The site on the bacterial transcriptional repressor NrdR poses a problem of mixed chemistry. Its helices expose greasy valine, leucine and phenylalanine side chains among charged groups and open loop backbone, and a binder has to cover the first kind of surface without stranding the second. The binder here is a helical miniprotein of 80 residues. Nothing has been measured at the bench: all structures and binding effects are computational predictions.

Target sequence: MRCPMCGLDDDKVVESRPAENGNAIRRRRECLGCHFRFTTFERSEGALRVLKRSGEREPFLREKVEGGLRAACKNRPITEADLERLVDELEQKVRAKGSLIQSSEIGVLILEGLAQLDQVAYMRFASVYKDFTGLADFQREVMMLEKTTQPKHRRRRKDDV

Starting binder sequence: DEEEFEERRKRIFKRLAKELKGYAEKIKERNPERAKLVEDAVESFENYGDDGYFLEFAIYVILLEEEEEEEEEEEEEELQ

Folding the sequences together gives this model.
Amino acid sequence: MRCPMCGLDDDKVVESRPAENGNAIRRRRECLGCHFRFTTFERSEGALRVLKRSGEREPFLREKVEGGLRAACKNRPITEADLERLVDELEQKVRAKGSLIQSSEIGVLILEGLAQLDQVAYMRFASVYKDFTGLADFQREVMMLEKTTQPKHRRRRKDDV
Amino acid sequence: DEEEFEERRKRIFKRLAKELKGYAEKIKERNPERAKLVEDAVESFENYGDDGYFLEFAIYVILLEEEEEEEEEEEEEELQ
């Protein structure tokens, strides 16, 4: 592993023991270049769970995320390749958060991805995810989306020099 | 779940369509062209269920056009 002191990727493990109630392995490492000692934690990959708003925990299922995205992107100029890429990126981000993620965090990641892909798909998903109750919610969301992206339908005549 | 998503989407967008009909009636005298666009978008959604078209024309375009009109009025007042 890369040494945090000198950057050399050459070390030895000098101690290992269980950590986090057996869900991780704590390892003490020594850099072979500068002899700096540092600690790493090793955890299994692929055991990702989703914490629902109800408090229930369920496994992360790529197909559930994909299904929601397909519904939001229906009849939009979005290729299967674009959709697959977004789902792959979302899964990587979700798994980088650790072994447990809140369903609300997944929703935020989806919205961030849709904002860059298709504004209509974004608004469809946001309306359901944020449970819009009226026109004012839609207007507020459109104004927020405009601040983070350049809308394709707007005019830019006032900024020409 | 796709089926639950679609049921919630339909409920939300039905409520939105009702509010936009009220908006169209409110502005009909001062901006009949915009009122017509809103009514057409709502009718398209109600007849064909095309919420993509509905969102693109009724909300996104109308919101941006109304904001542009307010900005133009402010600029004219400043120039006087």

Every replacement is made in the binder, and each variant is compared with the baseline, the best design up to that point.

Q: In the binder's first helix, phenylalanine 13 rests against target Phe138. Is phenylalanine 13 to valine expected to enhance or reduce affinity?

A: It is expected to reduce it, and the starting design remains the baseline. No reliable bound arrangement emerges. Valine is short and branches next to the backbone, so it may both reach Phe138 poorly and weaken the helix.

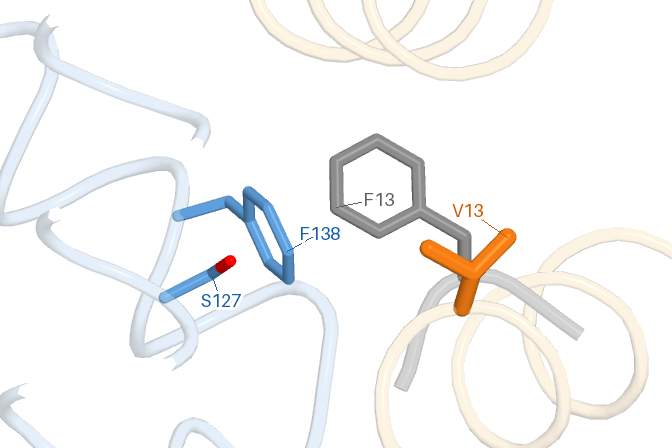
Phenylalanine 13 to valine near target Ser127 and Phe138, with the old side chain gray, the new one orange and target residues blue. Each close-up shows one of several predicted models, with close polar atoms joined by dashes; the text counts only contacts that most of the models share.

Q: In the third helix, glycine 52 grazes target Val120 and Arg124, while glutamate 67 has no steady partner. Would you expect glycine 52 to asparagine, with glutamate 67 to aspartate, to destabilise the complex?

A: No, predicted stability stays about the same, and neither is kept. Asn52 hydrogen-bonds to the target's Arg124 and Lys74 backbone, and Asp67 finds no partner. The binder shifts and its Phe5 leaves target Ala71, perhaps offsetting the new bonds.

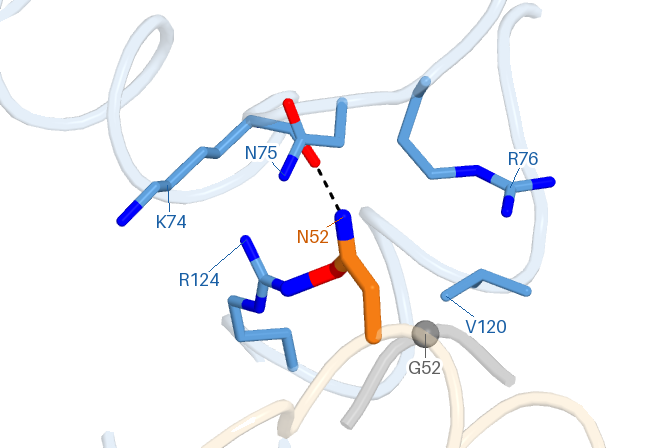
Glycine 52 to asparagine beside target Lys74, Arg76, Val120 and Arg124.

Q: Leucine 16 in the first helix lies against target Leu135 and Phe138; valine 61 in the third makes no steady target contact. Does predicted binding go up, down or stay flat with leucine 16 to tryptophan plus valine 61 to histidine?

A: Down, sharply, so both are dropped. The variant has no dependable placement on the target. Tryptophan may be too bulky for this patch, or histidine may disturb the binder's own fold; the pair cannot be separated.

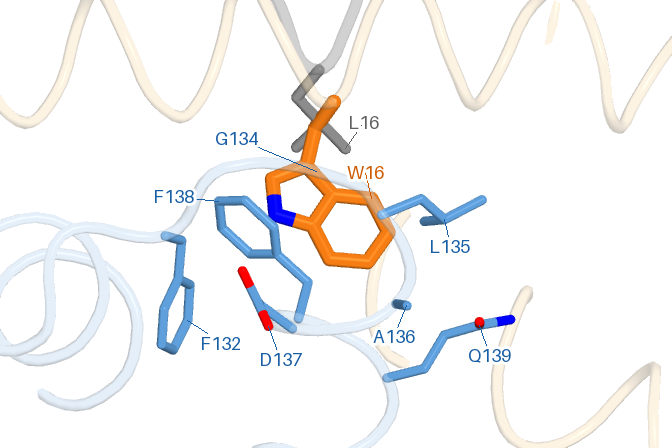
Leucine 16 to tryptophan, laid onto the earlier design's pose, near target Leu135 and Phe138.

Q: Glutamate 19, in the first helix, touches target Gly134 and hydrogen-bonds to the Leu135 backbone. Does glutamate 19 to tyrosine make the modelled binder stickier?

A: No, it is predicted to be less sticky and is discarded. Its position on the target is uncertain. Leu135 begins a target helix, where exposed backbone NH groups typically welcome a carboxylate, and a large neutral ring is probably a poor substitute.

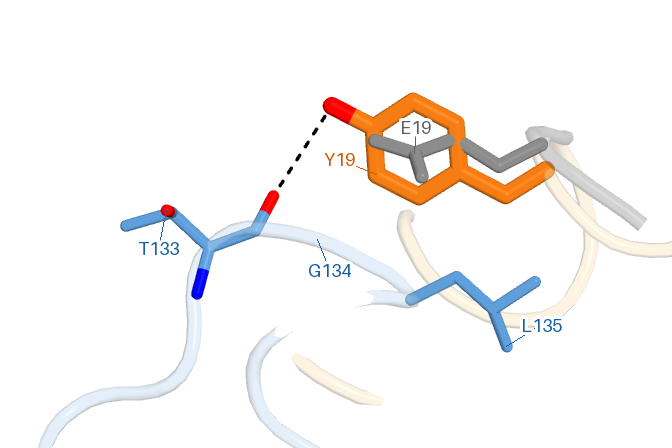
Glutamate 19 to tyrosine beside target Thr133, Gly134 and Leu135.

Q: Leucine 63, in the third helix, contacts target Val142. Is leucine 63 to arginine expected to be affinity-enhancing or affinity-reducing?

A: Expected to be enhancing, and this becomes the baseline. Arg63 still lies against Val142, and adds a salt bridge to target Glu146 and a hydrogen bond to Gln119. Arginine probably suits this boundary because its hydrocarbon stem covers the valine while its charged tip reaches polar partners. The binder also shifts, bringing its Ile59 onto target Val120 and its Ile62 onto Val142, though its Phe5 leaves Ala71 and its Glu66 nears the like-charged Glu146.

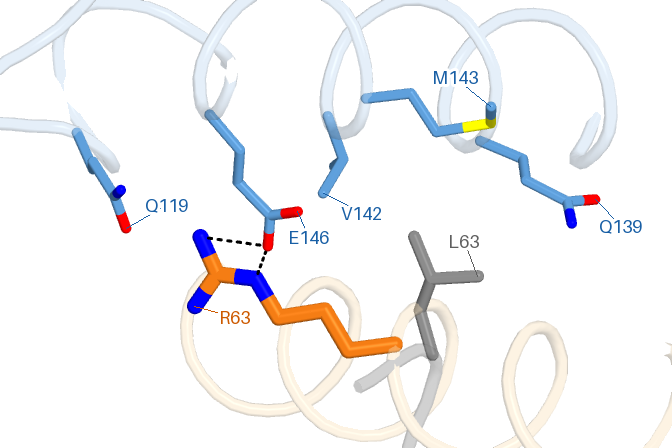
Leucine 63 to arginine among target Gln119, Val142 and Glu146.

Q: Lysine 10, in the first helix, has no steady target contact, and glycine 52 brushes target Arg76, Val120 and Arg124. Would you expect lysine 10 to phenylalanine, with glycine 52 to asparagine, to destabilise the complex?

A: No, computed stability is little changed, and the baseline stands. Phe10 finds no partner. Asn52 again bonds to the target's Arg124 and Lys74 backbone, and again the binder shifts. Such exposed hydrogen bonds may barely repay the cost of displacing water.

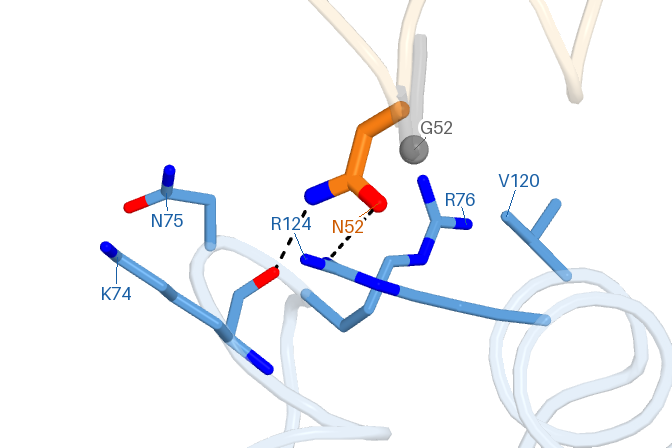
Glycine 52 to asparagine near target Lys74, Arg76 and Arg124.

Q: Isoleucine 12, in the first helix, nestles against target Ser127, Val128 and Phe138. Up, down or flat: how does isoleucine 12 to leucine affect predicted binding?

A: Down, so isoleucine stays. Leu12 keeps Ser127 and Phe138 but trades Val128 for the target's loop residues Phe132 and Thr133. Binder Leu55 also loses target Met123, and binder Ile62 loses Leu135. The two side chains are isomers, so shape is the likely issue, with isoleucine's branching better placed to meet Val128.

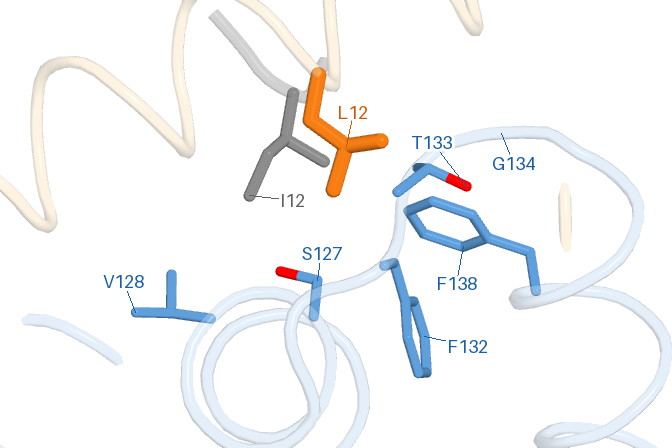
Isoleucine 12 to leucine among target Ser127, Val128, Phe132 and Phe138.

Q: In the present baseline, phenylalanine 13 touches target Arg124 and Phe138. Does phenylalanine 13 to leucine make the modelled binder stickier?

A: Yes, it is predicted to be stickier and becomes the baseline. Leu13 touches Phe138 but not Arg124, so the contacts alone do not explain the gain. Leucine favors helices and may offer more reach than valine with less bulk than phenylalanine.

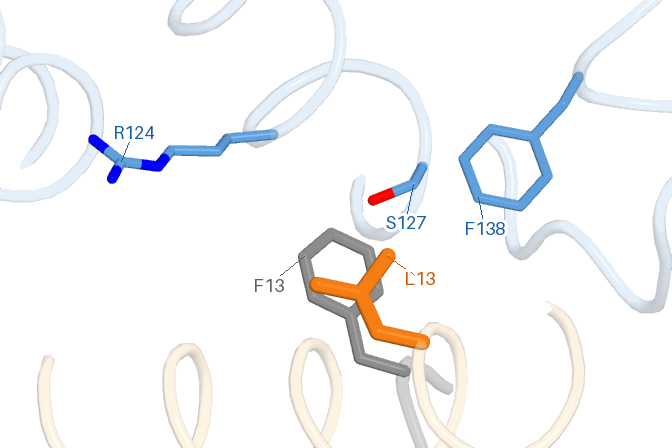
Phenylalanine 13 to leucine near target Arg124, Ser127 and Phe138.

Q: Arginine 9, in the first helix, lies against target Val128 and the like-charged Arg124. Glutamate 19 touches target Gly134 and Leu135, bonding to the latter's backbone. Is arginine 9 to leucine, with glutamate 19 to aspartate, expected to enhance or reduce affinity?

A: Expected to enhance it, and both enter the baseline. Leu9 covers the same residues without the positive charge, and Asp19 preserves the backbone bond. Binder Glu6 now forms a salt bridge with target Arg124, and binder Phe5 gains Ala71 and Arg124, while binder Glu56 loses its bridge to Arg76. Relief of repulsion is a plausible cause, but neither replacement is tested alone.

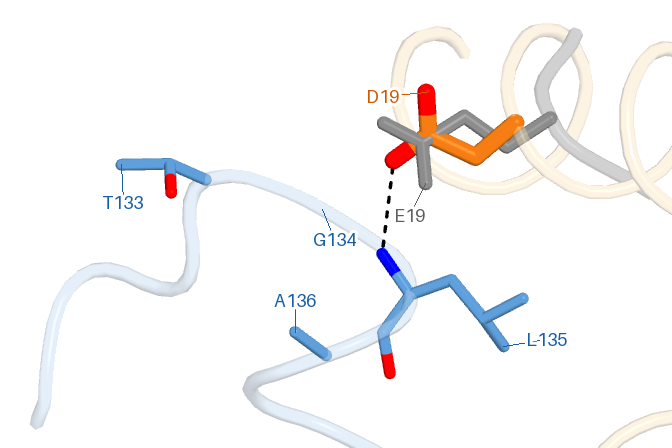
Glutamate 19 to aspartate beside target Gly134 and Leu135.

Q: Isoleucine 12 still meets target Ser127, Val128 and Phe138. A turn along the helix, arginine 15 rests on target Thr133 and hydrogen-bonds to the backbone of Phe132 and Thr133. Would you expect isoleucine 12 to methionine, with arginine 15 to phenylalanine, to destabilise the complex?

A: Yes, the complex is predicted to be much less stable, and neither is kept. Met12 retains Ser127 and reaches Phe132 but loses Val128 and Phe138. Phe15 touches Thr133 but cannot donate the hydrogen bonds. Either loss could matter, and a new salt bridge from binder Arg8 to target Asp131 apparently fails to compensate.

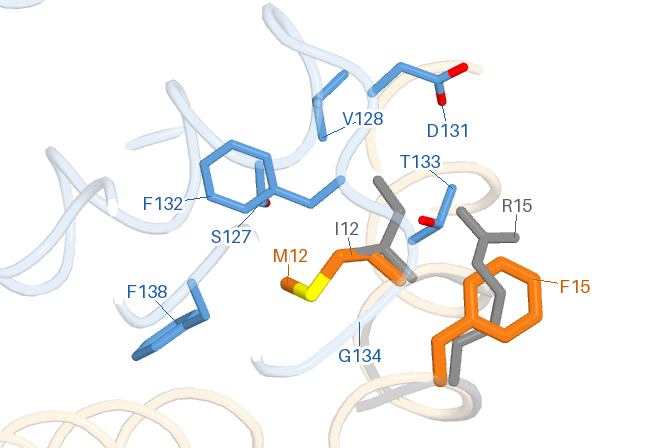
Isoleucine 12 to methionine and arginine 15 to phenylalanine near target Val128, Phe132, Thr133 and Phe138.

Q: In the third helix, glutamate 56 touches target Val120, and glutamate 67 now touches target Arg155. Up, down or flat: what do glutamate 56 to alanine and glutamate 67 to leucine together do to predicted binding?

A: Flat, so the baseline holds. Ala56 only skims Val120, and Leu67 has no lasting contact. Both original contacts probably contribute little.

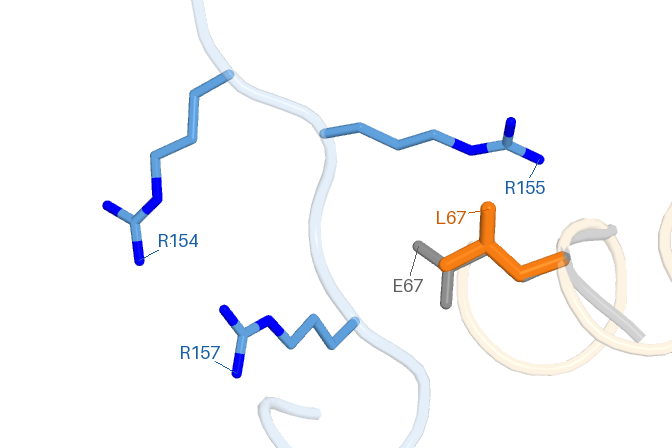
Glutamate 67 to leucine near target Arg154, Arg155 and Arg157.

Q: Glutamate 6, in the first helix, forms a salt bridge with target Arg124, and glutamate 56 touches target Val120. Does glutamate 6 to aspartate, with glutamate 56 to alanine, make the modelled binder stickier?

A: No, it is predicted to be about equally sticky and is not adopted. Asp6 pairs with target Lys74 instead, Ala56 hardly reaches Val120, and binder Arg15 loses its bond to target Phe132. One salt bridge may simply stand in for another.

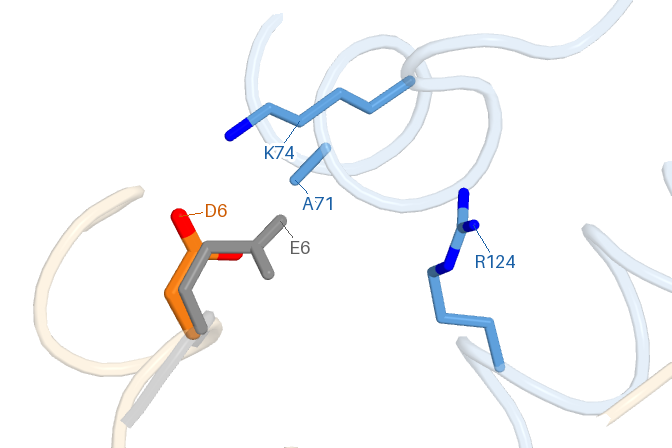
Glutamate 6 to aspartate near target Ala71, Lys74 and Arg124.

Q: Leucine 13 now only grazes target Phe138, while glutamate 56 lies on target Val120. Is leucine 13 to arginine, with glutamate 56 to aspartate, expected to be affinity-enhancing or affinity-reducing?

A: Expected to be strongly reducing, and both are dropped. Asp56 keeps Val120 and bridges to target Arg76, but Arg13 puts a positive charge beside target Arg124. That arginine loses its salt bridges to binder Glu6 and Asp51 and its contact with binder Phe5. Repulsion is the likeliest explanation, although Arg13 is not tested alone.

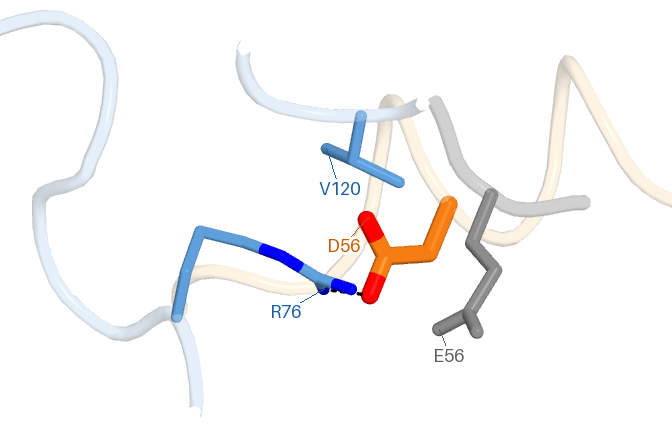
Glutamate 56 to aspartate beside target Arg76 and Val120.

Q: Glutamate 6 is paired with target Arg124. Would you expect glutamate 6 to aspartate, on its own, to destabilise the complex?

A: No, predicted stability stays much the same, as does the baseline. The shorter Asp6 gives up the bridge and merely brushes target Lys74, while binder Leu55 gains target Val120. This bridge therefore seems dispensable.

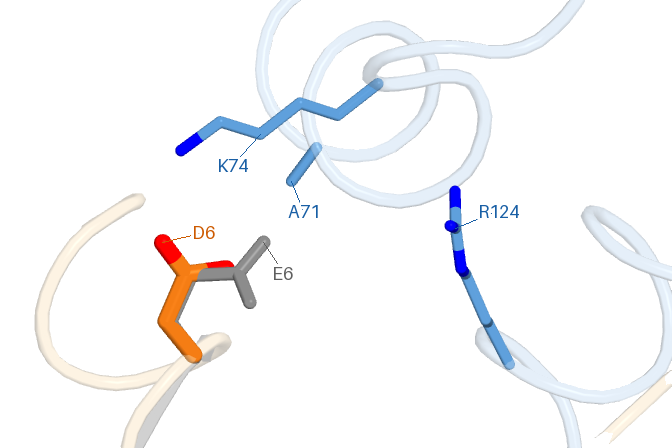
Glutamate 6 to aspartate, with target Lys74 and Arg124 shown.

Q: Glutamate 66, in the third helix, sits near the like-charged target Glu146. Up, down or flat: how does glutamate 66 to leucine affect predicted binding?

A: Flat, and it is not carried forward. Leu66 removes the like-charge pairing and touches target Met143, while binder Arg15 loses its packing against target Thr133. Water may already screen the two acids, leaving little repulsion to relieve.

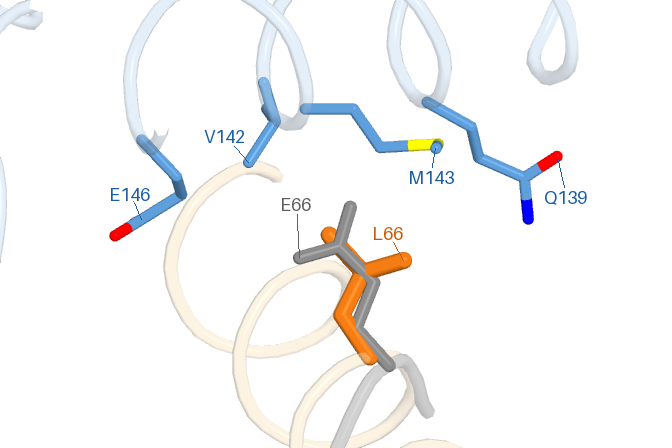
Glutamate 66 to leucine near target Met143 and Glu146.

Q: Arginine 63 engages target Gln119, Val142 and Glu146, and glutamate 67 touches target Arg155. Does arginine 63 to phenylalanine, with glutamate 67 to aspartate, make the modelled binder stickier?

A: No, it is predicted to be far less sticky, and the baseline is retained. Phe63 lies against target Leu135, Phe138, Gln139 and Val142 but forfeits the salt bridge and hydrogen bond. Asp67 loses Arg155. Binder Ile59 and Ile62 lose Val142 and Leu135 respectively, so the ring may be displacing its neighbours. Earlier variants tolerate changes at position 67, which points toward position 63 without proving it.

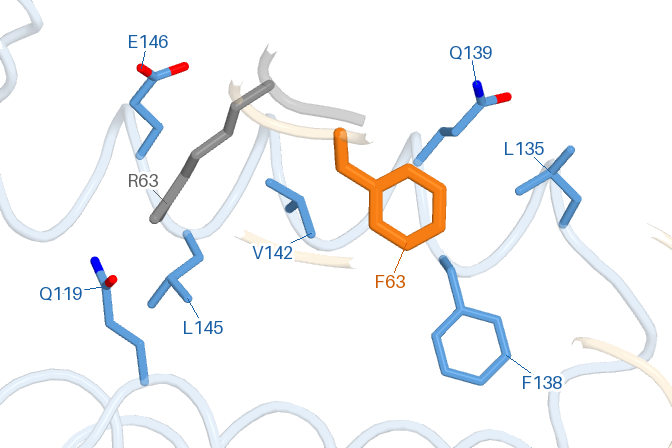
Arginine 63 to phenylalanine among target Gln119, Leu135, Phe138, Val142 and Glu146.

The best design overall carries arginine 9 to leucine, phenylalanine 13 to leucine, glutamate 19 to aspartate and leucine 63 to arginine. It is predicted to bind far better than the starting design, with a confidently modelled interface.

Final binder sequence: DEEEFEERLKRILKRLAKDLKGYAEKIKERNPERAKLVEDAVESFENYGDDGYFLEFAIYVIRLEEEEEEEEEEEEEELQ

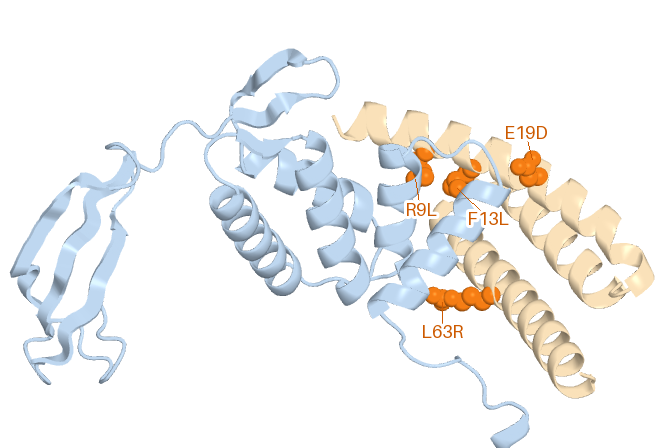
The final complex, with the target pale blue, the binder pale orange and side chains that differ from the start as orange spheres.

The predictions favor a well-fitted hydrophobic core supplied by two binder helices. From the first, Phe5, Leu9 and Ile12 gather around target Val128, while Leu16 and Leu20 cover target Leu135. From the third, Leu55, Ile59 and Ile62 span target Val120, Met123, Phe138 and Val142. Shape matters, with isoleucine preferred to leucine at position 12, and leucine to phenylalanine or valine at 13.

Around this core, the favored design places arginine at 63 for target Gln119 and Glu146, arginine at 15 for the loop backbone, a carboxylate at 19 for the Leu135 backbone, and Asp51 against target Arg124. The changes tried at binder positions 6, 10, 52 and 66 bring little predicted benefit. The predictions argue against positive charge at 9 or 13, close to target Arg124, and against aromatic rings at 15, 16, 19 or 63, though of these only the ring at 19 is tested alone.